# Nanobody variants against small nuclear ribonucleoprotein Sm D2

The target is small nuclear ribonucleoprotein Sm D2 from Spermatophyta: MSRPMEEDAPSKNEEEEFNTGPLSVLMMSVKNNTHVLINCRNNRKLLGRVRAFDRHCNMVLENVREMWTEPGKTGKGKKKAQPVNKDRFISKMFLRGDSVIIVLRNPK

The starting nanobody, numbered sequentially along its chain, is: EVQLVESGGGLVQPGGSLRLSCAASGFTFSDYLMSWVRQAPGKGLEWVATIFDIIYLTYYVDSVKGRFTISRDNAKKSLYLQMNSLRAEDTAVYYCARGRRDKDYVVIDGDFDHRGQGTLVTVSS

Folding the sequences together gives this model.
Amino acid sequence: MSRPMEEDAPSKNEEEEFNTGPLSVLMMSVKNNTHVLINCRNNRKLLGRVRAFDRHCNMVLENVREMWTEPGKTGKGKKKAQPVNKDRFISKMFLRGDSVIIVLRNPK
Amino acid sequence: EVQLVESGGGLVQPGGSLRLSCAASGFTFSDYLMSWVRQAPGKGLEWVATIFDIIYLTYYVDSVKGRFTISRDNAKKSLYLQMNSLRAEDTAVYYCARGRRDKDYVVIDGDFDHRGQGTLVTVSS
């Protein structure tokens, strides 16, 4: 005999969605203090810890390594320069969710 | 012209409470994340709290967590800081600060483009 299922509380249902849904990578970073890699629309990659986020992927990130490439400088020698890898450290930042292409668990 | 006007500061005993307000004008308030920053006598600026522009998502410096609450009322174009359980180390001029709107992201503790004149909070016996 099956009982009628009634949902108890929205917070229970929301927690299950975050743990198994498309935002689970962000939730695991908050819960486990782990790093995520974020590809942004401005061709920057952000490696950092998620301190807070919402369902729109707006985030507070900490201890962020921002990474990108730039065209190499071309001197008068006519040789085409290879791309140069750049990075910088950002201690705390707000990232708007509409700038996010994809969020990945840190492969390391 | 962007204007941010803080109010609500004053003298309060340790353990007391104050509520700071910031009236904003000259921009679309709801489009911007807003922060409180403070400057203690003889020290540099310290970031205190940030509230996001579209939702109730808040973030605090560790020293004020559980004691301070940032909030906003977009209809009134106002930012607030409820400060409870105040301590002597909370003594500072408190500034309302508007986050920069770079296309992609904002560095929280370095990228404010406007702040007000500040309001003095003194916590003393």

None of these binders has been made or tested, and every structure and outcome is a computed prediction.

## 1. Val107Asp

Val107Asp puts a negative charge in the binder's CDR3. The starting design has no reliable pose, so the valine's partners are unknown. The model says the mutation leaves binding about the same. The aspartate cannot be placed either, and the start remains the running best.

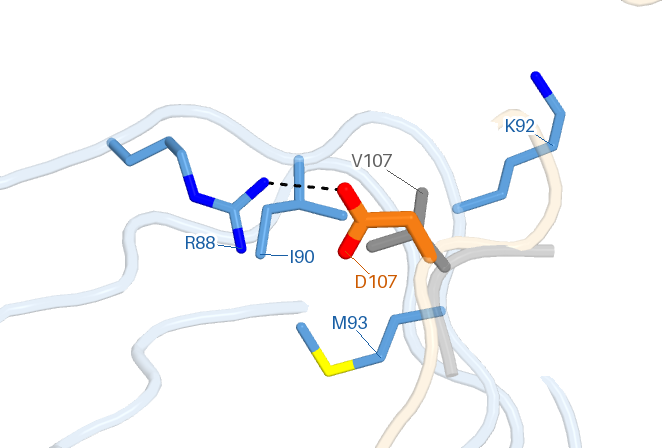
Val107Asp, with the old side chain in gray, the new one in orange, and target Arg88, Ile90, Lys92 and Met93 in blue. In every panel, a dashed line is a polar contact in that particular model; some don't hold up in repeat predictions, and the text doesn't count them.

## 2. Tyr105His and Asp109Glu

This design changes two CDR3 residues whose contacts are likewise undefined. Against the running best, it comes off worse in predicted binding and is dropped. With neither complex placed confidently, there is no structural explanation to offer.

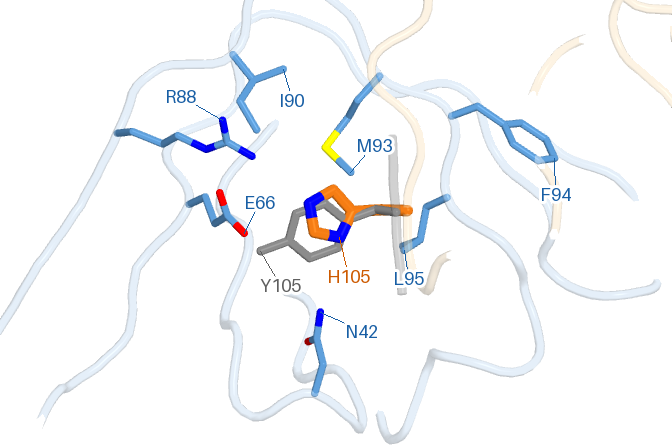
Tyr105His, shown with target Asn42, Glu66, Met93 and Leu95.

## 3. Asp53Thr and Asp109Asn

Two binder aspartates without assignable partners, one in CDR2 and one in CDR3, become neutral. With these mutations, the binder is expected to hold the target less strongly. The pose stays uncertain, neither mutation can be singled out, and the start is kept.

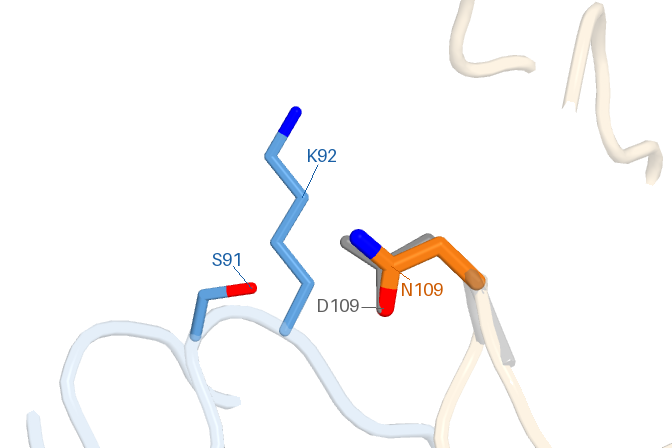
Asp109Asn, shown with target Ser91 and Lys92.

## 4. Asp104Pro

Proline replaces CDR3 Asp104, another residue with undefined contacts. On this prediction, Asp104Pro would make binding stronger, and the design becomes the running best.

There is now a pose to read. Binder Pro104 rests against target Asn42 and forms a main-chain hydrogen bond with the backbone of target Arg96. Proline restricts backbone rotation, so it may hold CDR3 in a shape that fits, though removing the charge could also matter.

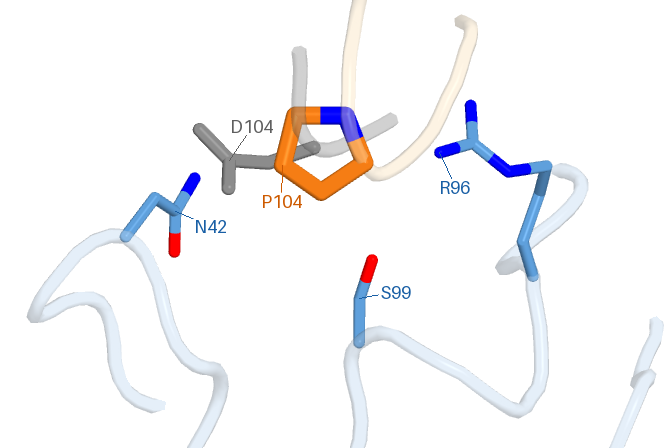
Asp104Pro, shown with target Asn42, Arg96 and Ser99.

## 5. Leu33Tyr

Leu33 in CDR1, which lies against target Phe94, becomes tyrosine. In the model, the variant looks like a worse binder than the running best and is set aside. It no longer docks convincingly, perhaps because the larger, more polar ring cannot fit where leucine does.

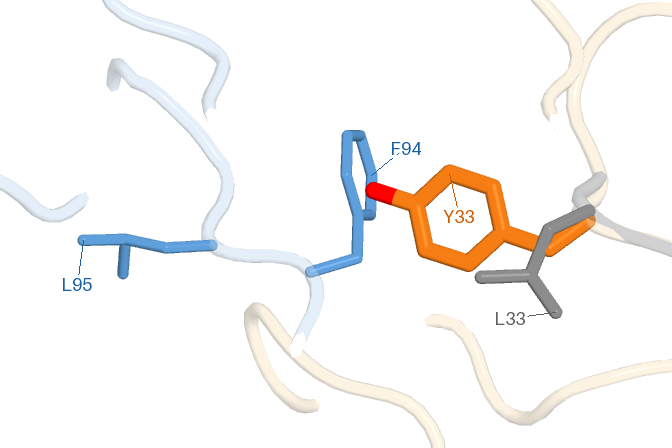
Leu33Tyr overlaid on the earlier design's pose, with target Phe94 and Leu95.

## 6. Tyr56Asn

Asparagine replaces CDR2 Tyr56, which has no consistent contact with the target. Owing to Tyr56Asn, the modelled complex weakens, so tyrosine stays. The pose becomes uncertain, and the contacts do not explain why.

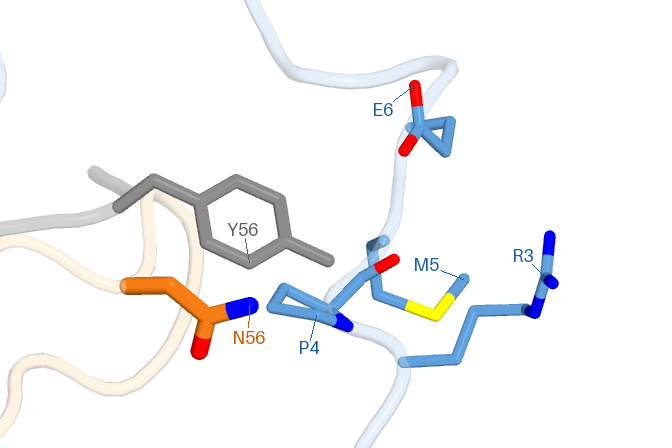
Tyr56Asn overlaid on the earlier design's pose, with target Arg3, Pro4, Met5 and Glu6.

## 7. Ile55Met

CDR2 Ile55, which only grazes target Asp54, Asn58, Val60 and Phe94, becomes methionine. The model says this weakens the interface, and isoleucine is retained. The variant has no dependable pose; possibly a compact, branched side chain supports this loop better than a long, flexible one.

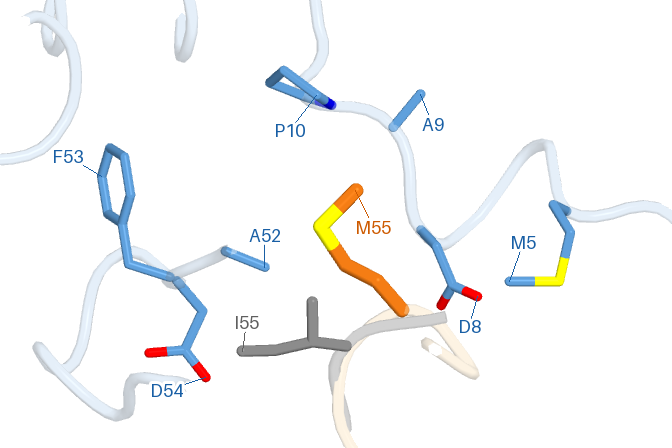
Ile55Met, shown with target Met5, Asp8, Phe53 and Asp54.

## 8. Tyr56Pro and Tyr105Ile

Two binder tyrosines change together. Tyr56 has no regular partner, while Tyr105 lies against target Leu46, Glu66, Met93 and Leu95 and hydrogen-bonds to Glu66. In predicted binding, the advantage goes to the running best by a wide margin.

The variant cannot be placed reliably. Proline may distort CDR2, and isoleucine lacks tyrosine's reach and hydroxyl, but this design cannot separate the two effects.

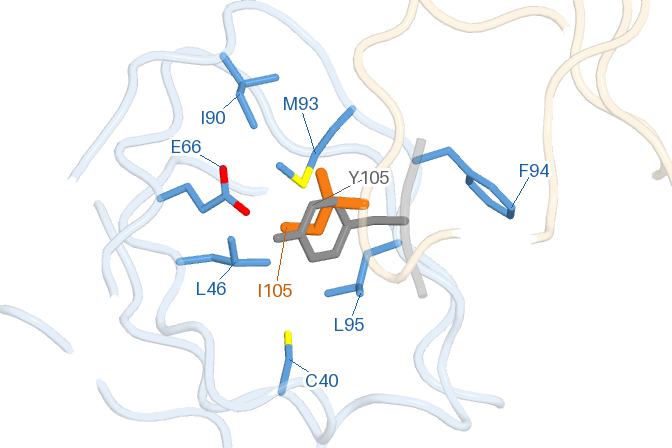
Tyr105Ile overlaid on the earlier design's pose, with target Leu46, Glu66, Met93 and Leu95.

## 9. Thr58Asn and Val107Asp

CDR2 Thr58 makes no lasting target contact, and CDR3 Val107 touches target Ile90. If they become asparagine and aspartate, the binder is predicted to bind far more strongly. Both mutations pass into the running best.

Binder Asn58 also lacks a steady partner, whereas Asp107 keeps the Ile90 contact and adds a salt bridge to target Arg88. That bridge is a plausible contributor, but the gain belongs to the pair. Val107Asp alone makes no clear difference in design 1, so any benefit may depend on Pro104 or Thr58Asn.

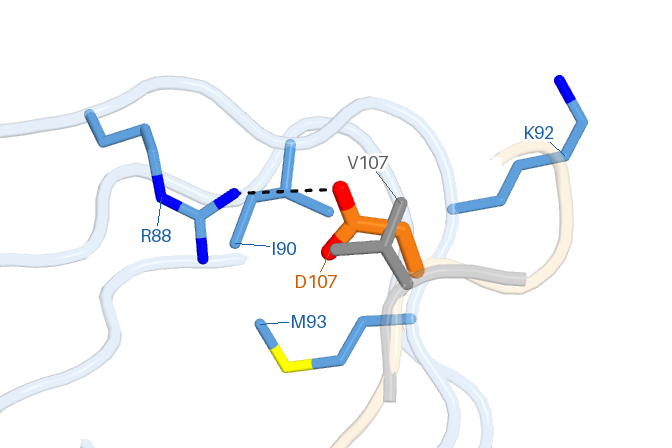
Val107Asp, shown with target Arg88, Ile90, Lys92 and Met93.

## 10. Ile55Tyr

Tyrosine replaces binder Ile55, which now sits against target Asn58, Met59 and Phe94. On this prediction, binding would be much weaker, and the mutation is dropped.

The binder shifts, leaving Tyr55 just brushing target Glu6, Glu14 and Arg55. Binder Phe52 picks up target Asn58, but binder Ile54 loses Asn58 and Phe94, and binder Asp53 loses its salt bridge to target Arg96. The ring is probably too bulky for the original site.

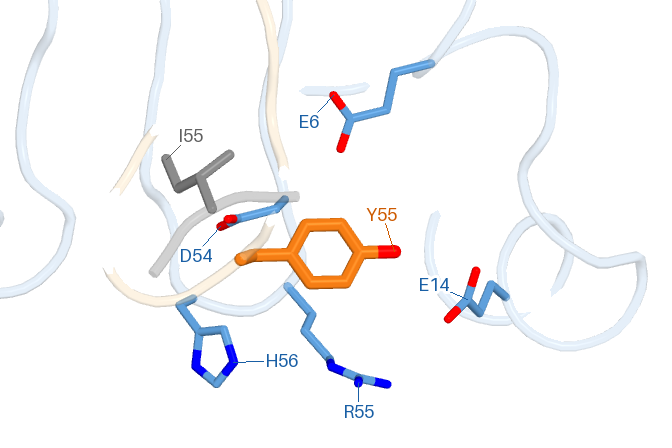
Ile55Tyr, with the old binder overlaid on the new pose beside target Glu6, Glu14 and Arg55.

## 11. Asp53His and Tyr59Met

Both mutations fall in CDR2. Asp53 forms the salt bridge to target Arg96, and Tyr59 contacts target Val60, Glu62 and Lys92, with a hydrogen bond to Glu62. The modelled variant looks like a better binder than the running best and takes its place.

Binder His53 now meets target Phe94, and binder Met59 keeps Val60 and Lys92. Elsewhere, binder Tyr105 gains target Cys40 and Arg44, while binder Asp107 loses its bridge to Arg88. Better packing may outweigh the lost polar interactions, though neither mutation can be credited alone.

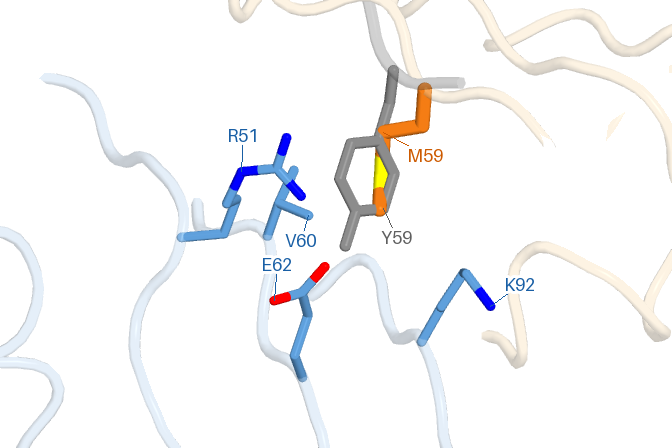
Tyr59Met, shown with target Arg51, Val60, Glu62 and Lys92.

## 12. Ile54Leu

CDR2 Ile54, in contact with target Asn58 and Phe94, is exchanged for its isomer. Owing to Ile54Leu, the predicted complex weakens, and the running best stands. Leucine keeps Asn58 but misses Phe94, and binder Ile108 loses that ring too. The position of the side-chain branch seems to matter for packing around it.

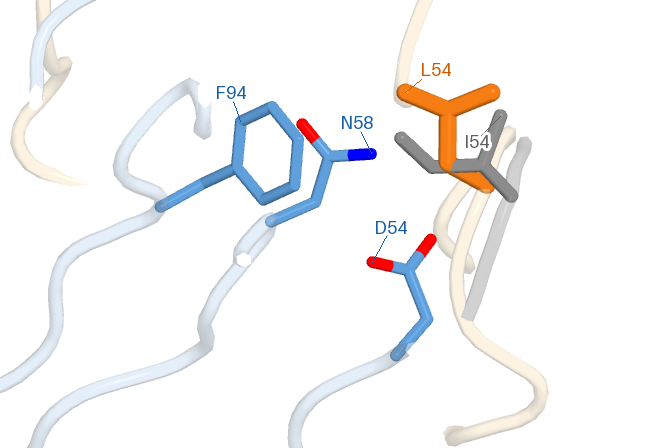
Ile54Leu, shown with target Asp54, Asn58 and Phe94.

## 13. Leu33Val and Tyr105Val

Two binder residues become valine. Leu33 touches target Phe94, while Tyr105 contacts target Cys40, Asn42, Arg44, Leu46, Glu66, Met93 and Leu95, hydrogen-bonding to Asn42 and Glu66. The model says the pair greatly weakens the interface, so neither is kept.

Val33 has no stable contact and Val105 retains only Met93, although binder Asp107 regains its bridge to target Arg88. Both valines are probably too short, with their shares of the loss unresolved.

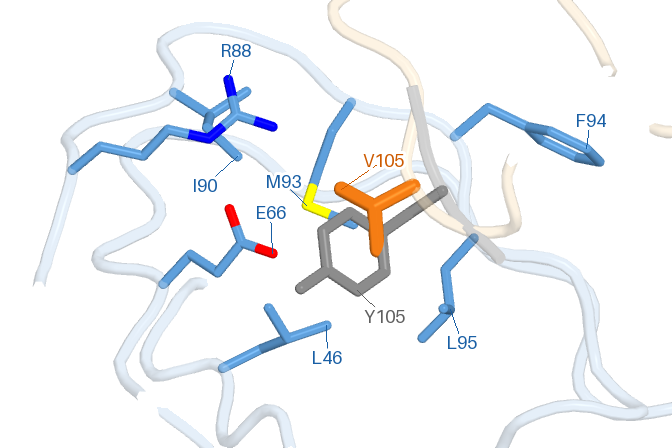
Tyr105Val, shown with target Leu46, Glu66, Met93 and Leu95.

## 14. Tyr105Leu

Binder Tyr105, with those same contacts, now changes alone. Comparing Tyr105Leu with the running best, the predicted advantage lies with the running best.

Leucine holds target Leu46, Met93 and Leu95 but loses the rest, including both hydrogen bonds. Binder Pro104 trades its packing against target Asn42 for Arg96 and Ser99, and binder Tyr56 reaches target Asp8. This partly polar site appears to prefer tyrosine's long ring and hydroxyl, consistent with the paired designs carrying histidine, isoleucine or valine here.

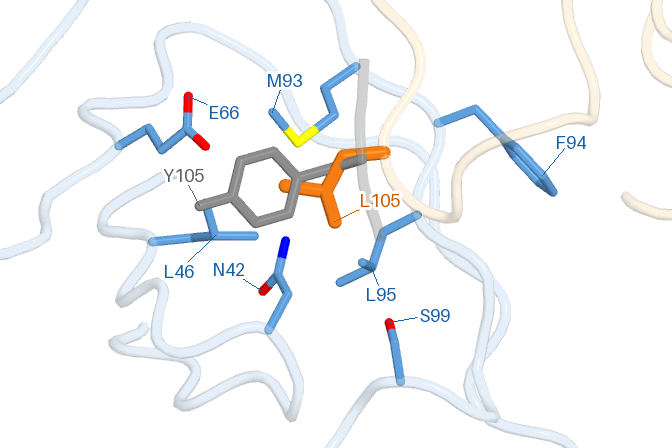
Tyr105Leu, shown with target Asn42, Leu46, Glu66, Met93 and Leu95.

## 15. Asp109Glu

CDR3 Asp109 lightly touches target Ser91 and Lys92. If it is lengthened to glutamate, the binder is expected to bind more strongly, and this becomes the running best.

Glu109 lies along target Lys92 and forms a salt bridge with it, while binder Tyr105 gives up target Arg44. The extra methylene probably brings the charge within reach. The same mutation is part of the lower-ranked design 2, where Tyr105His or the unsettled pose may mask its effect.

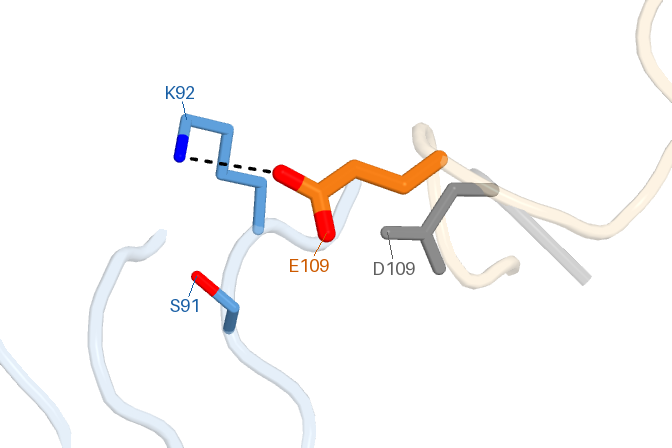
Asp109Glu, shown with target Ser91 and Lys92.

## 16. Arg101Met

Methionine replaces CDR3 Arg101, which makes a backbone hydrogen bond to target Arg96 and holds its own positive charge close by. On this prediction, binding would be about the same, so arginine stays. Met101 preserves the hydrogen bond, removes the like-charge pairing and touches target Phe94. The contacts leave the lack of a gain unexplained.

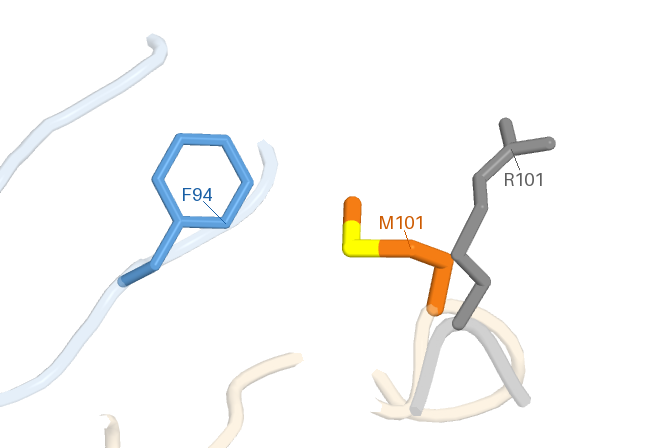
Arg101Met, shown with target Phe94.

## 17. Ile108Asp

CDR3 Ile108 becomes aspartate. The isoleucine shares a main-chain hydrogen bond with target Lys92 and lies against Lys92, Met93 and Phe94. In the model, the variant looks like a far worse binder than the running best and is discarded. No reliable pose remains, probably because burying a carboxylate on this largely nonpolar patch is costly.

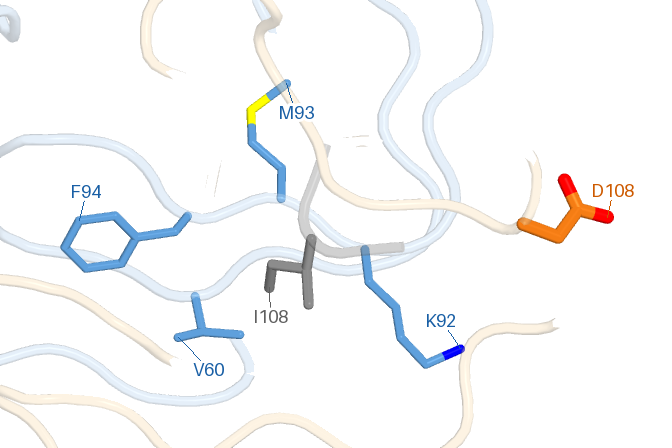
Ile108Asp overlaid on the earlier design's pose, with target Val60, Lys92, Met93 and Phe94.

## The overall best and what Sm D2 wants

Design 15 is the overall best, carrying Asp53His, Thr58Asn, Tyr59Met, Asp104Pro, Val107Asp and Asp109Glu. It ranks far above the start, with a confidently predicted interface.

Its sequence is: EVQLVESGGGLVQPGGSLRLSCAASGFTFSDYLMSWVRQAPGKGLEWVATIFHIIYLNMYVDSVKGRFTISRDNAKKSLYLQMNSLRAEDTAVYYCARGRRDKPYVDIEGDFDHRGQGTLVTVSS

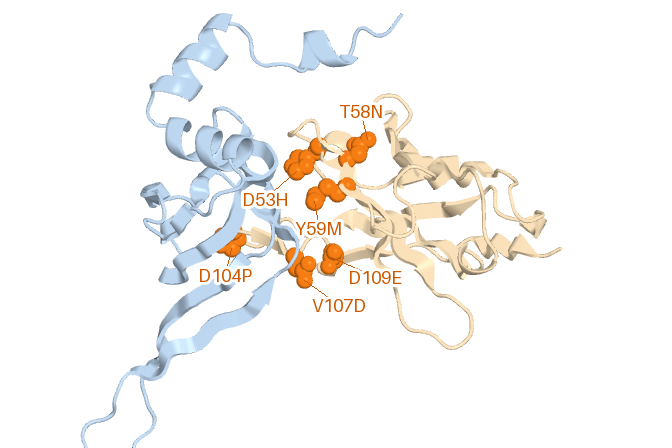
The whole final complex, with the target in pale blue, the binder in pale orange and side chains that differ from the start as orange spheres.

The predictions favor a CDR3 that runs along a target strand and the loop after it, with binder Ile108, Val106 and Pro104 bonding backbone to backbone with target Lys92, Phe94 and Arg96, respectively. Along it they favor proline at 104, a tyrosine at 105 that both packs and hydrogen-bonds, nonpolar isoleucine at 108, and an acid at 109 long enough to reach target Lys92.

Around target Phe94, they favor close packing by binder Leu33, Phe52, His53, Ile54 and Ile108, with compact Ile55 nearby against target Asn58 and Met59. Binder His53 with Met59, and Asn58 with Asp107, are supported only as pairs.

The predictions argue against bulky tyrosines at binder positions 33 and 55, leucine at 54, methionine at 55, smaller residues at 105 and a negative charge at 108. They also favor keeping binder Tyr56, even though it has no steady hold on the target.